Designing an antibody Fv against a Bifidobacterium GyrI-like protein

The target is a GyrI-like small molecule binding domain-containing protein from Bifidobacterium.

Target sequence: MQTVFLIIKQVEGVKHLAGVAATIGDAAKLLAKWEPECPDNFNFLGTKEEYGVTRHLFNIPFNMEYLIYEVPMNSEVPAELFKKEYGGI

Starting Fv, numbered sequentially along each chain: VH: EVQLVESGGGLVQPGGSLRLSCAASGFTFDATGTNWVRQAPGKGLEWVGQINNFYGLITTHYAESVKGRFTISRDDSKNSLYLQMNSLKTEDTAVYYCARTYFTVDQKSLYWGQGTTVTVSS VL: DIVMTQTPLSLSVTPGQPASISCKSSQSVTASSGDILLNWVLQKPGQSPQRLIYEASNRDSGVPDRFSGSGSGTDFTLKISRVEAEDVGVYYCMQYYYGYTFGQGTKLEIK

The two are predicted to dock like this:
């Protein structure tokens, strides 16, 4: 089973697909490329299971979030990965 | 078994420097976070700073009270973390702990060392 | 700067009775993802600190069922359903949403 890494950028609850990587290391490199002011401005906040897949959470506080989802190749992507989170909880 | 051992504490005069070490065993470094936390005598816990590694994405952060004076670094070949403390003040007197976590889905374990004592006094 | 305020600062409990500790943050510590970036830490007498609860409500490995965490937004609670002698120590809430800050600590003693 092959896994791809979907990178979601979230600003004020609005989600955008920012990229796709073949490995977790390549996903990390994309984040570093997009946020060149690491290490000072960018936080890794943890990993959990979400919508049946593994998710890694990062933020620039009070600005934006990045979510890396580990998704099996040739699978349906849970719709929740792209849903806007209005109502703030 | 995961073990963390702090060392390098001691007595130092104000304005001096000291380097603390945190040696770890039982870890891989690919997805870990490490924090320095201190506790002044008779006081509560105070976060000092952190270094995180997410598959090569390295980030560091510091408490405002130590920015510009303290620097966290790591040596992966020795599985060790360092806290370089410069321009020390009497209010930096504390027991210093290192604390580490794995970034795993099933278990978000946090491990603490035994602490090393820093005394900043004339 | 997120300030964490704990109440009470000291708590004296008869063994077998419940205990409750409140923690309030000056700003929300919930990410847009829904993650609640708040931990509870216990320091027993003469020991290093240890985490009890992560993400507001999840018990760390080896933490007894009598400990439970709850809350959202800016208000969080740690409950001990039946206090035992081994629970003596100082309990801290800690946020890690923006900077890392601890509450003042709540000292739990046996009456």

All structures and binding effects described here are computed predictions, and none has been measured.

1. What happens with VH L57K, VH F103M and VL L37D? Predicted affinity is far lower, so the starting design remains the running best. Originally, VH Leu57 lies against target Leu31, Ala32 and Phe42, VH Phe103 against target Phe44, and VL Leu37 against target Leu45. The variant cannot be placed reliably, but putting two charges on these nonpolar surfaces is probably costly.

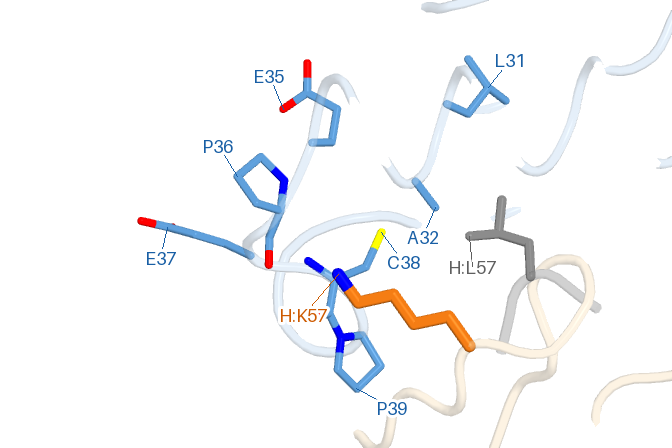
VH L57K overlaid on the earlier pose near target Leu31, Ala32 and Pro39, with the old side chain gray, the new one orange and target residues blue. These views use one predicted model apiece and draw its polar contacts as dashes; the text counts only contacts that most of the models share.

2. How do VH V105I and VL A31V fare, each a little larger than before? Predicted affinity is about the same, and neither is kept. VH Val105 touches target Lys48 and Glu49, whereas isoleucine retains only Glu49. VL Val31 rests on target Glu65, which alanine only grazes, and hydrogen bonds appear from VL Ser32 to Glu65 and from VL Tyr97 to the target Phe62 backbone. Gains and losses may cancel.

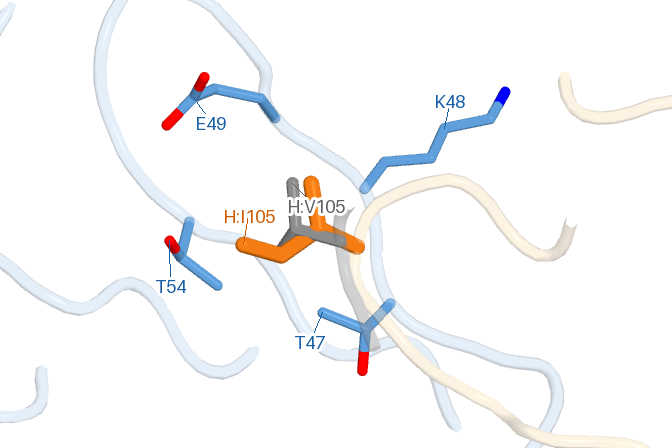
VH V105I beside target Thr47, Lys48, Glu49 and Thr54.

3. What follows from VH F54I, T59Y and F103Y? The variant comes out far behind in the prediction and is dropped. In CDR-H2, VH Phe54 nestles among target Ile24, Ala28, Phe44, His56, Phe58 and Ile68, a space isoleucine may fill poorly. The tyrosines add bulk where VH Thr59 meets target Pro39 and a hydroxyl where VH Phe103 meets Phe44. With no dependable structure, the cause remains uncertain.

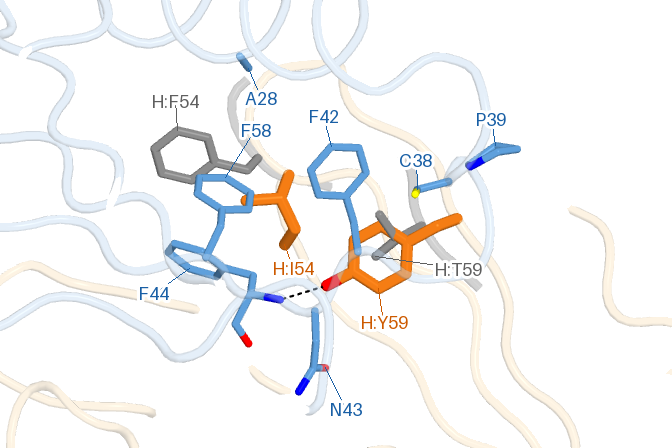
VH F54I and T59Y with target Ala28, Pro39, Phe44 and Phe58.

4. Do VH T104E and K108M, both in CDR-H3, make a difference? The prediction is essentially level, and the running best stands. Both original residues only brush target Thr47; glutamate does likewise, while methionine finds no lasting partner. Nearby, VH Asp106 gains hydrogen bonds to the backbone of target Thr47 and Glu49, without evident benefit.

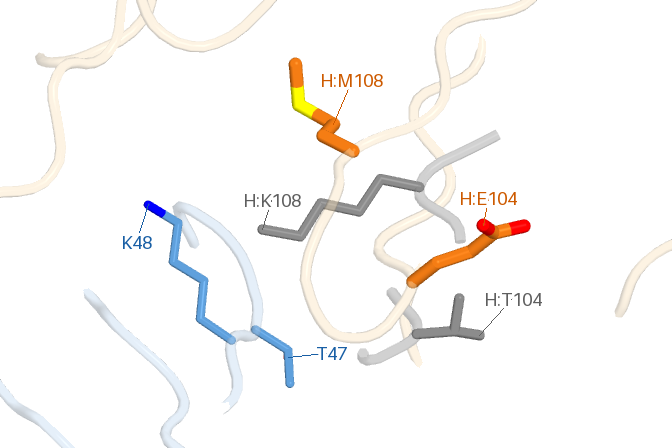
VH T104E and K108M near target Thr47 and Lys48.

5. What about VH Y55V with VL S32D? This pair is predicted to bind more weakly and is set aside. VH Val55 keeps tyrosine's contact with target Ile24 and adds Gly25. VL Asp32 preserves the hydrogen bond from its backbone to target Glu65, but brings a negative charge close to that glutamate. Repulsion may contribute, as may VH His61 losing its contacts with target Asp40 and Phe42.

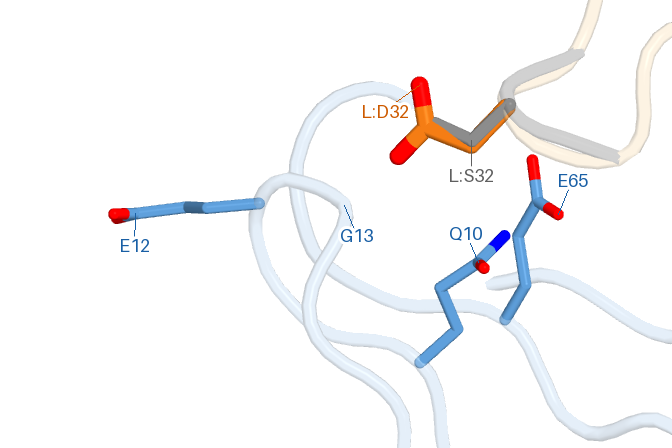
VL S32D among target Gln10, Glu12, Gly13 and Glu65.

6. How does the design respond to VH L57I and V105I? Predicted affinity is lower, so both are discarded. VH Ile57 touches target Ala28 in place of Leu31, Ala32 and Phe42, while VH Ile105 loses target Lys48 and only skims Glu49 and Thr54. Since V105I is part of a neutral pair in step 2, suspicion leans toward position 57, where branching nearer the backbone may spoil the fit.

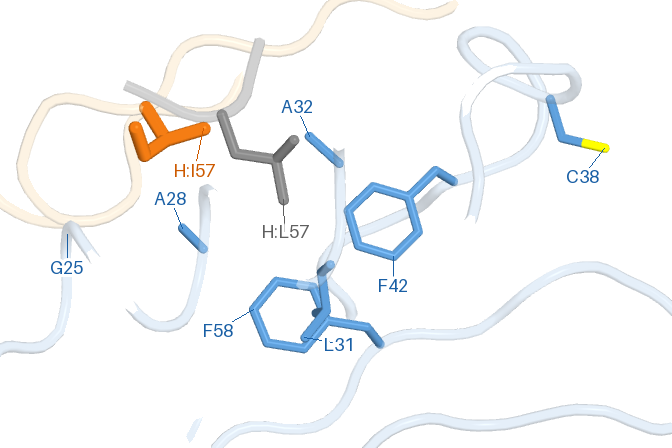
VH L57I with target Ala28, Leu31, Ala32 and Phe42.

7. Where do VH L57D and VL D35T leave the design? It falls far behind in the prediction, and the running best is unchanged. VL Asp35 forms salt bridges with target Lys48 and Arg55, which neutral threonine cannot reproduce. Aspartate at VH 57 would also face leucine's nonpolar patch. Either could hurt, although the variant's position on the target is unresolved.

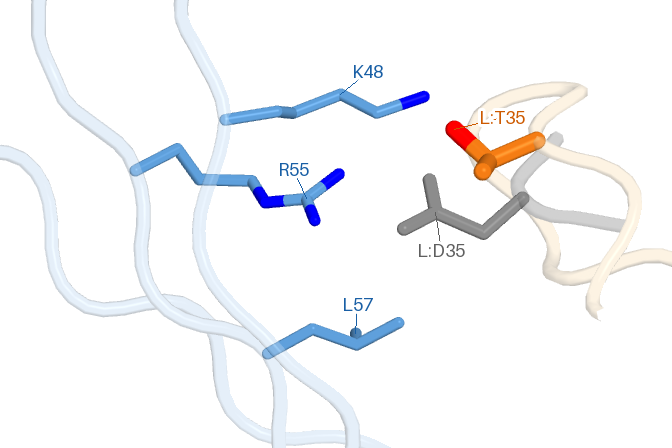
VL D35T overlaid on the earlier pose beside target Lys48, Arg55 and Leu57.

8. What do the aromatic replacements VH I58W and T59F bring? Predicted affinity hardly moves, and neither is carried forward. VH Ile58 only grazes target Pro39, and tryptophan makes no stable contact. At VH 59, phenylalanine exchanges Pro39 for target Phe42, Asn43, Phe44 and Phe58. Meanwhile VH Leu57 loses Phe42 and VH His61 loses target Asp40, perhaps offsetting the new packing.

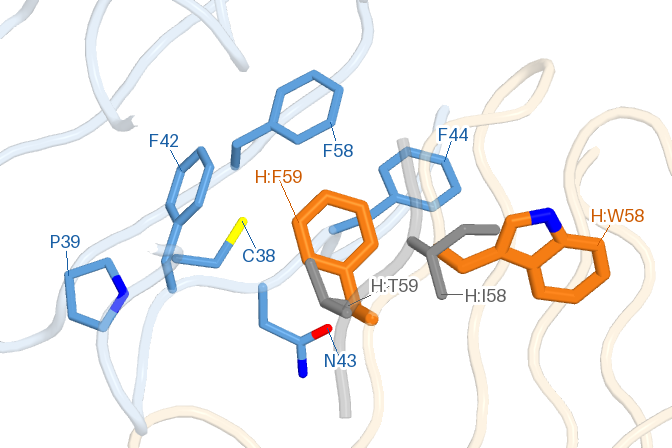
VH T59F and I58W near target Pro39, Phe42, Phe44 and Phe58.

9. What is the effect of VH Y55R, VH L57I and VL S33K? The variant is predicted to bind much more weakly and is not kept. In the running best, VH Tyr55 covers target Ile24, VH Leu57 occupies its hydrophobic patch, and the VL Ser33 backbone hydrogen-bonds to target Glu65. The new contacts are too uncertain to read, but arginine may suit Ile24 poorly, and isoleucine may again fit badly.

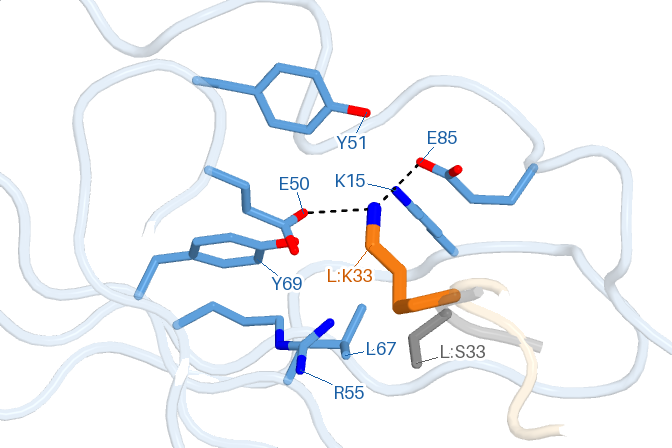
VL S33K with target Lys15, Glu50, Arg55 and Glu85.

10. And VH L57I combined with VH K108L and VL Y98L? Predicted affinity is much lower, leaving the running best in place. VH Lys108 has only a glancing contact with target Thr47, but VL Tyr98 lies against target Pro61 and Phe62. No trustworthy arrangement emerges for the variant. L57I is again a suspect, though its effect cannot be separated from the others.

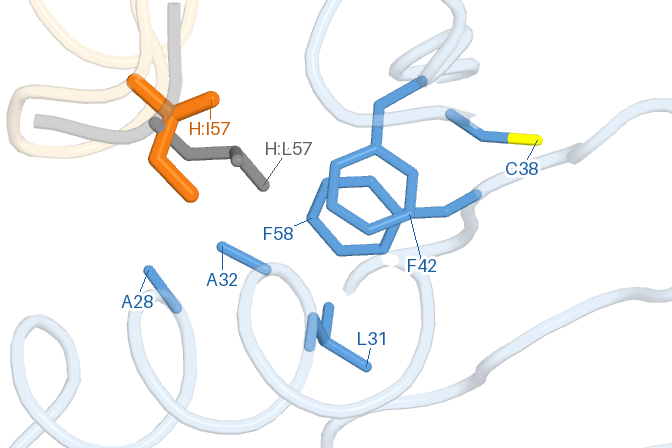
VH L57I beside target Leu31, Ala32, Cys38 and Phe42.

11. How do VH N52Q, VL S32Y and VL Y98D compare? Together they come out ahead in the prediction, giving a new running best. VH Asn52 scarcely reaches target Phe44, whereas the longer glutamine rests against it and hydrogen-bonds to its backbone. VL Tyr32 retains serine's links to target Gln10 and Glu65 while spreading over Val11, Glu12 and Gly13. VL Asp98 still touches target Pro61 and Phe62. The added reach at VH 52 and VL 32 plausibly helps, but no replacement is tested alone.

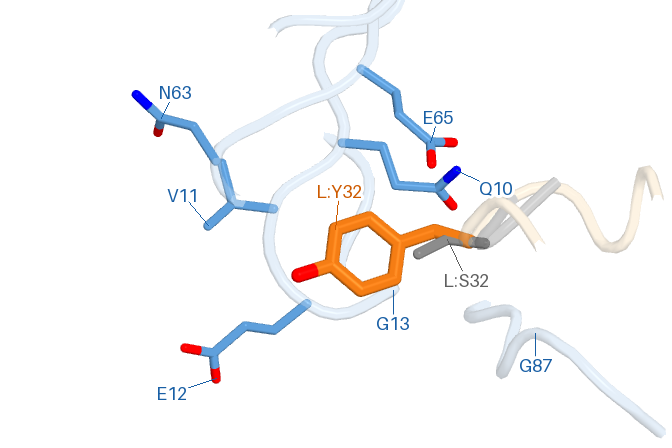
VL S32Y with target Gln10, Val11, Glu12, Gly13 and Glu65.

12. What do VH T104E and VL A31V do on this background? The design is predicted to bind more tightly, and both join the running best. VH Glu104, like threonine, only brushes target Thr47, while VL Val31 makes fuller contact with target Glu65 than alanine does. VL Tyr32 gains target Glu85, VL Ser33 hydrogen-bonds to target Gln10, and VL Asp35 no longer sits near the like-charged target Glu50. Both replacements appear in earlier neutral pairs, so the benefit may depend on context, perhaps on how CDR-L1 settles around Tyr32.

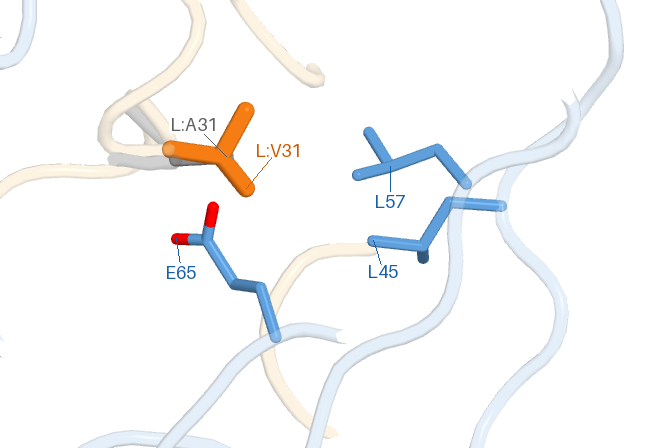
VL A31V near target Leu45, Leu57 and Glu65.

13. What comes of VH K108G with VL L37H? Predicted affinity is lower, and the pair is dropped. In the running best, VH Lys108 now hydrogen-bonds to the target Leu45 backbone, a link that glycine loses. VL His37 still touches Leu45 but is more polar than leucine. Although VL Tyr32 gains contacts, VH Phe103 loses target Phe44 and VL Ser33 loses target Gln10, suggesting a wider loosening.

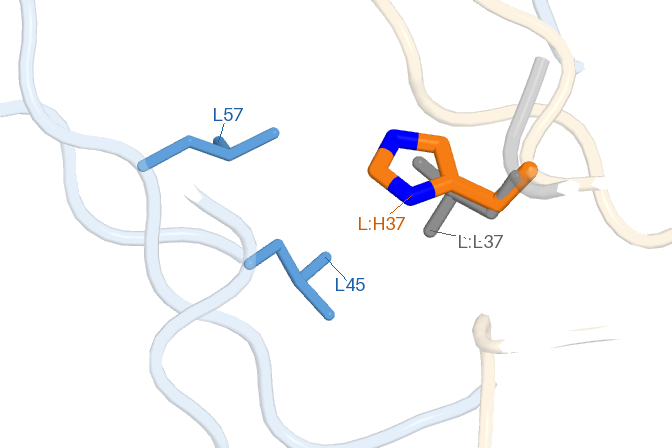
VL L37H beside target Leu45 and Leu57.

14. How do VH L57F, VH F103M and VL Y97D turn out? They come out far behind in the prediction and are not retained. VH Phe57 keeps leucine's partners and adds target Cys38. VH Met103 holds target Phe44 and gains a hydrogen bond to Thr47, but gives up Leu45 and Gly46. VL Asp97 bonds to target Asn43 and Asn59 while losing tyrosine's hold on Pro61 and Phe62. The new polar contacts seem a poor exchange for two aromatic rings.

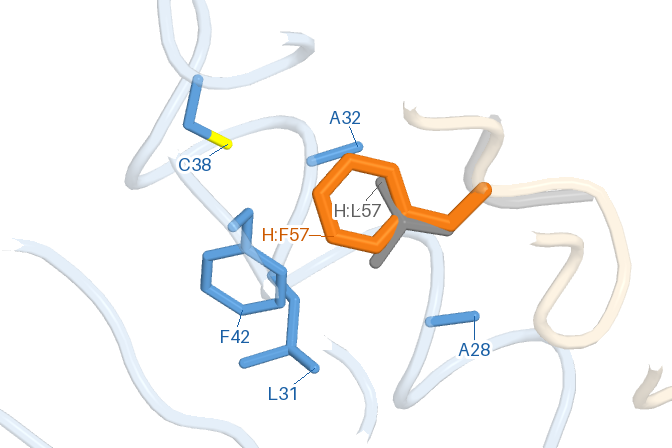
VH L57F among target Leu31, Ala32, Cys38 and Phe42.

15. Does lengthening two side chains, with VH A31L and D106E, matter? The variant is predicted to bind more weakly, so the running best stays. VH Leu31 leans on target Phe44, which alanine hardly reaches. However, VH Asp106 hydrogen-bonds to the backbone of target Thr47 and Glu49, and glutamate keeps no consistent contact. Its extra methylene may disrupt a close fit along this strand.

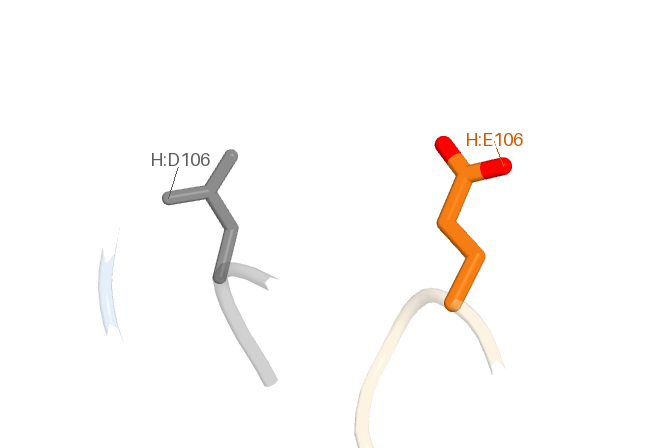
VH D106E, with the earlier binder overlaid on the new pose.

16. What results from VH F54D, Y55G and D106I? Predicted affinity is far lower, and none is kept. The replacements put a charge in VH Phe54's largely hydrophobic site, remove the ring covering target Ile24, and take away the carboxylate that bonds to the target Glu49 backbone. All are plausible costs, though the resulting complex cannot be modelled with confidence.

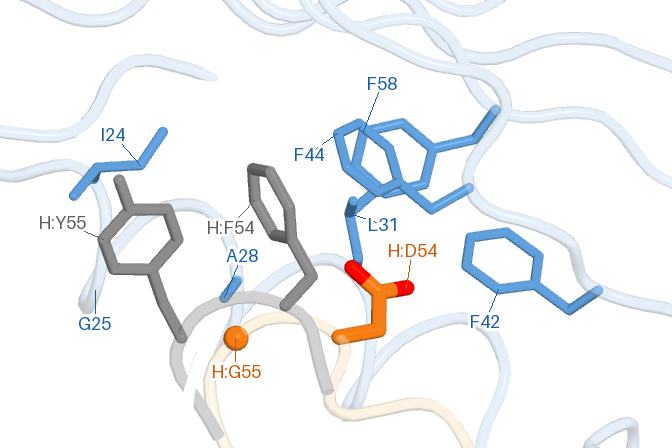
VH F54D and Y55G overlaid on the earlier pose near target Ile24, Ala28, Phe44 and Phe58.

The best design overall comes from step 12 and carries VH N52Q and T104E with VL A31V, S32Y and Y98D. Its predicted affinity is far higher than the starting design's, and its interface is confidently modelled.

Final sequence: VH: EVQLVESGGGLVQPGGSLRLSCAASGFTFDATGTNWVRQAPGKGLEWVGQIQNFYGLITTHYAESVKGRFTISRDDSKNSLYLQMNSLKTEDTAVYYCARTYFEVDQKSLYWGQGTTVTVSS VL: DIVMTQTPLSLSVTPGQPASISCKSSQSVTVYSGDILLNWVLQKPGQSPQRLIYEASNRDSGVPDRFSGSGSGTDFTLKISRVEAEDVGVYYCMQYYDGYTFGQGTKLEIK

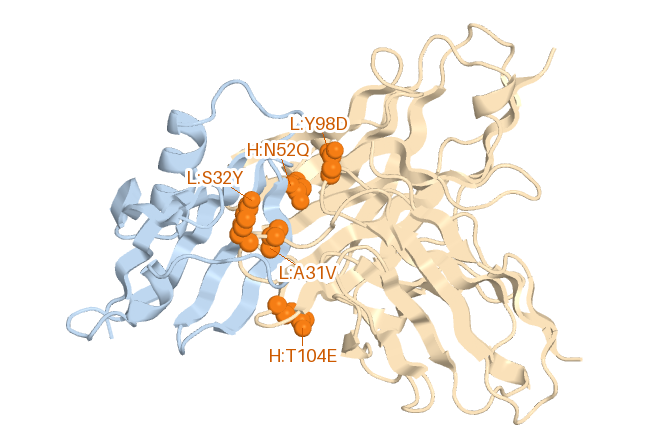
The final complex, with the target pale blue, the binder pale orange and side chains that differ from the start shown as orange spheres.

What does this target want from a binder? The predictions favor a hydrophobic CDR-H2, with VH Phe54 between the target's helix and strands and VH Leu57 against target Leu31, Ala32 and Phe42. They also favor aromatic rings at VH 103, on target Phe44 to Gly46, and at VL 97, on target Pro61 and Phe62, with nonpolar VL Leu37 on target Leu45.

Around these contacts, the favored design hydrogen-bonds to the target backbone through VH Gln52, Asp106 and Lys108. Acidic VL Asp35 and Glu55 pair with target Lys48, and Asp35 also with target Arg55. VL Val31 and the broad ring of VL Tyr32 cover the region around target Glu65.

The predictions argue against charges on the hydrophobic patches, isoleucine at VH 57, an acid at VL 32 and disturbing VH Asp106. Extra bulk at VH 58 and 59 brings no predicted gain. Because every step combines replacements, these preferences for individual positions remain inferences.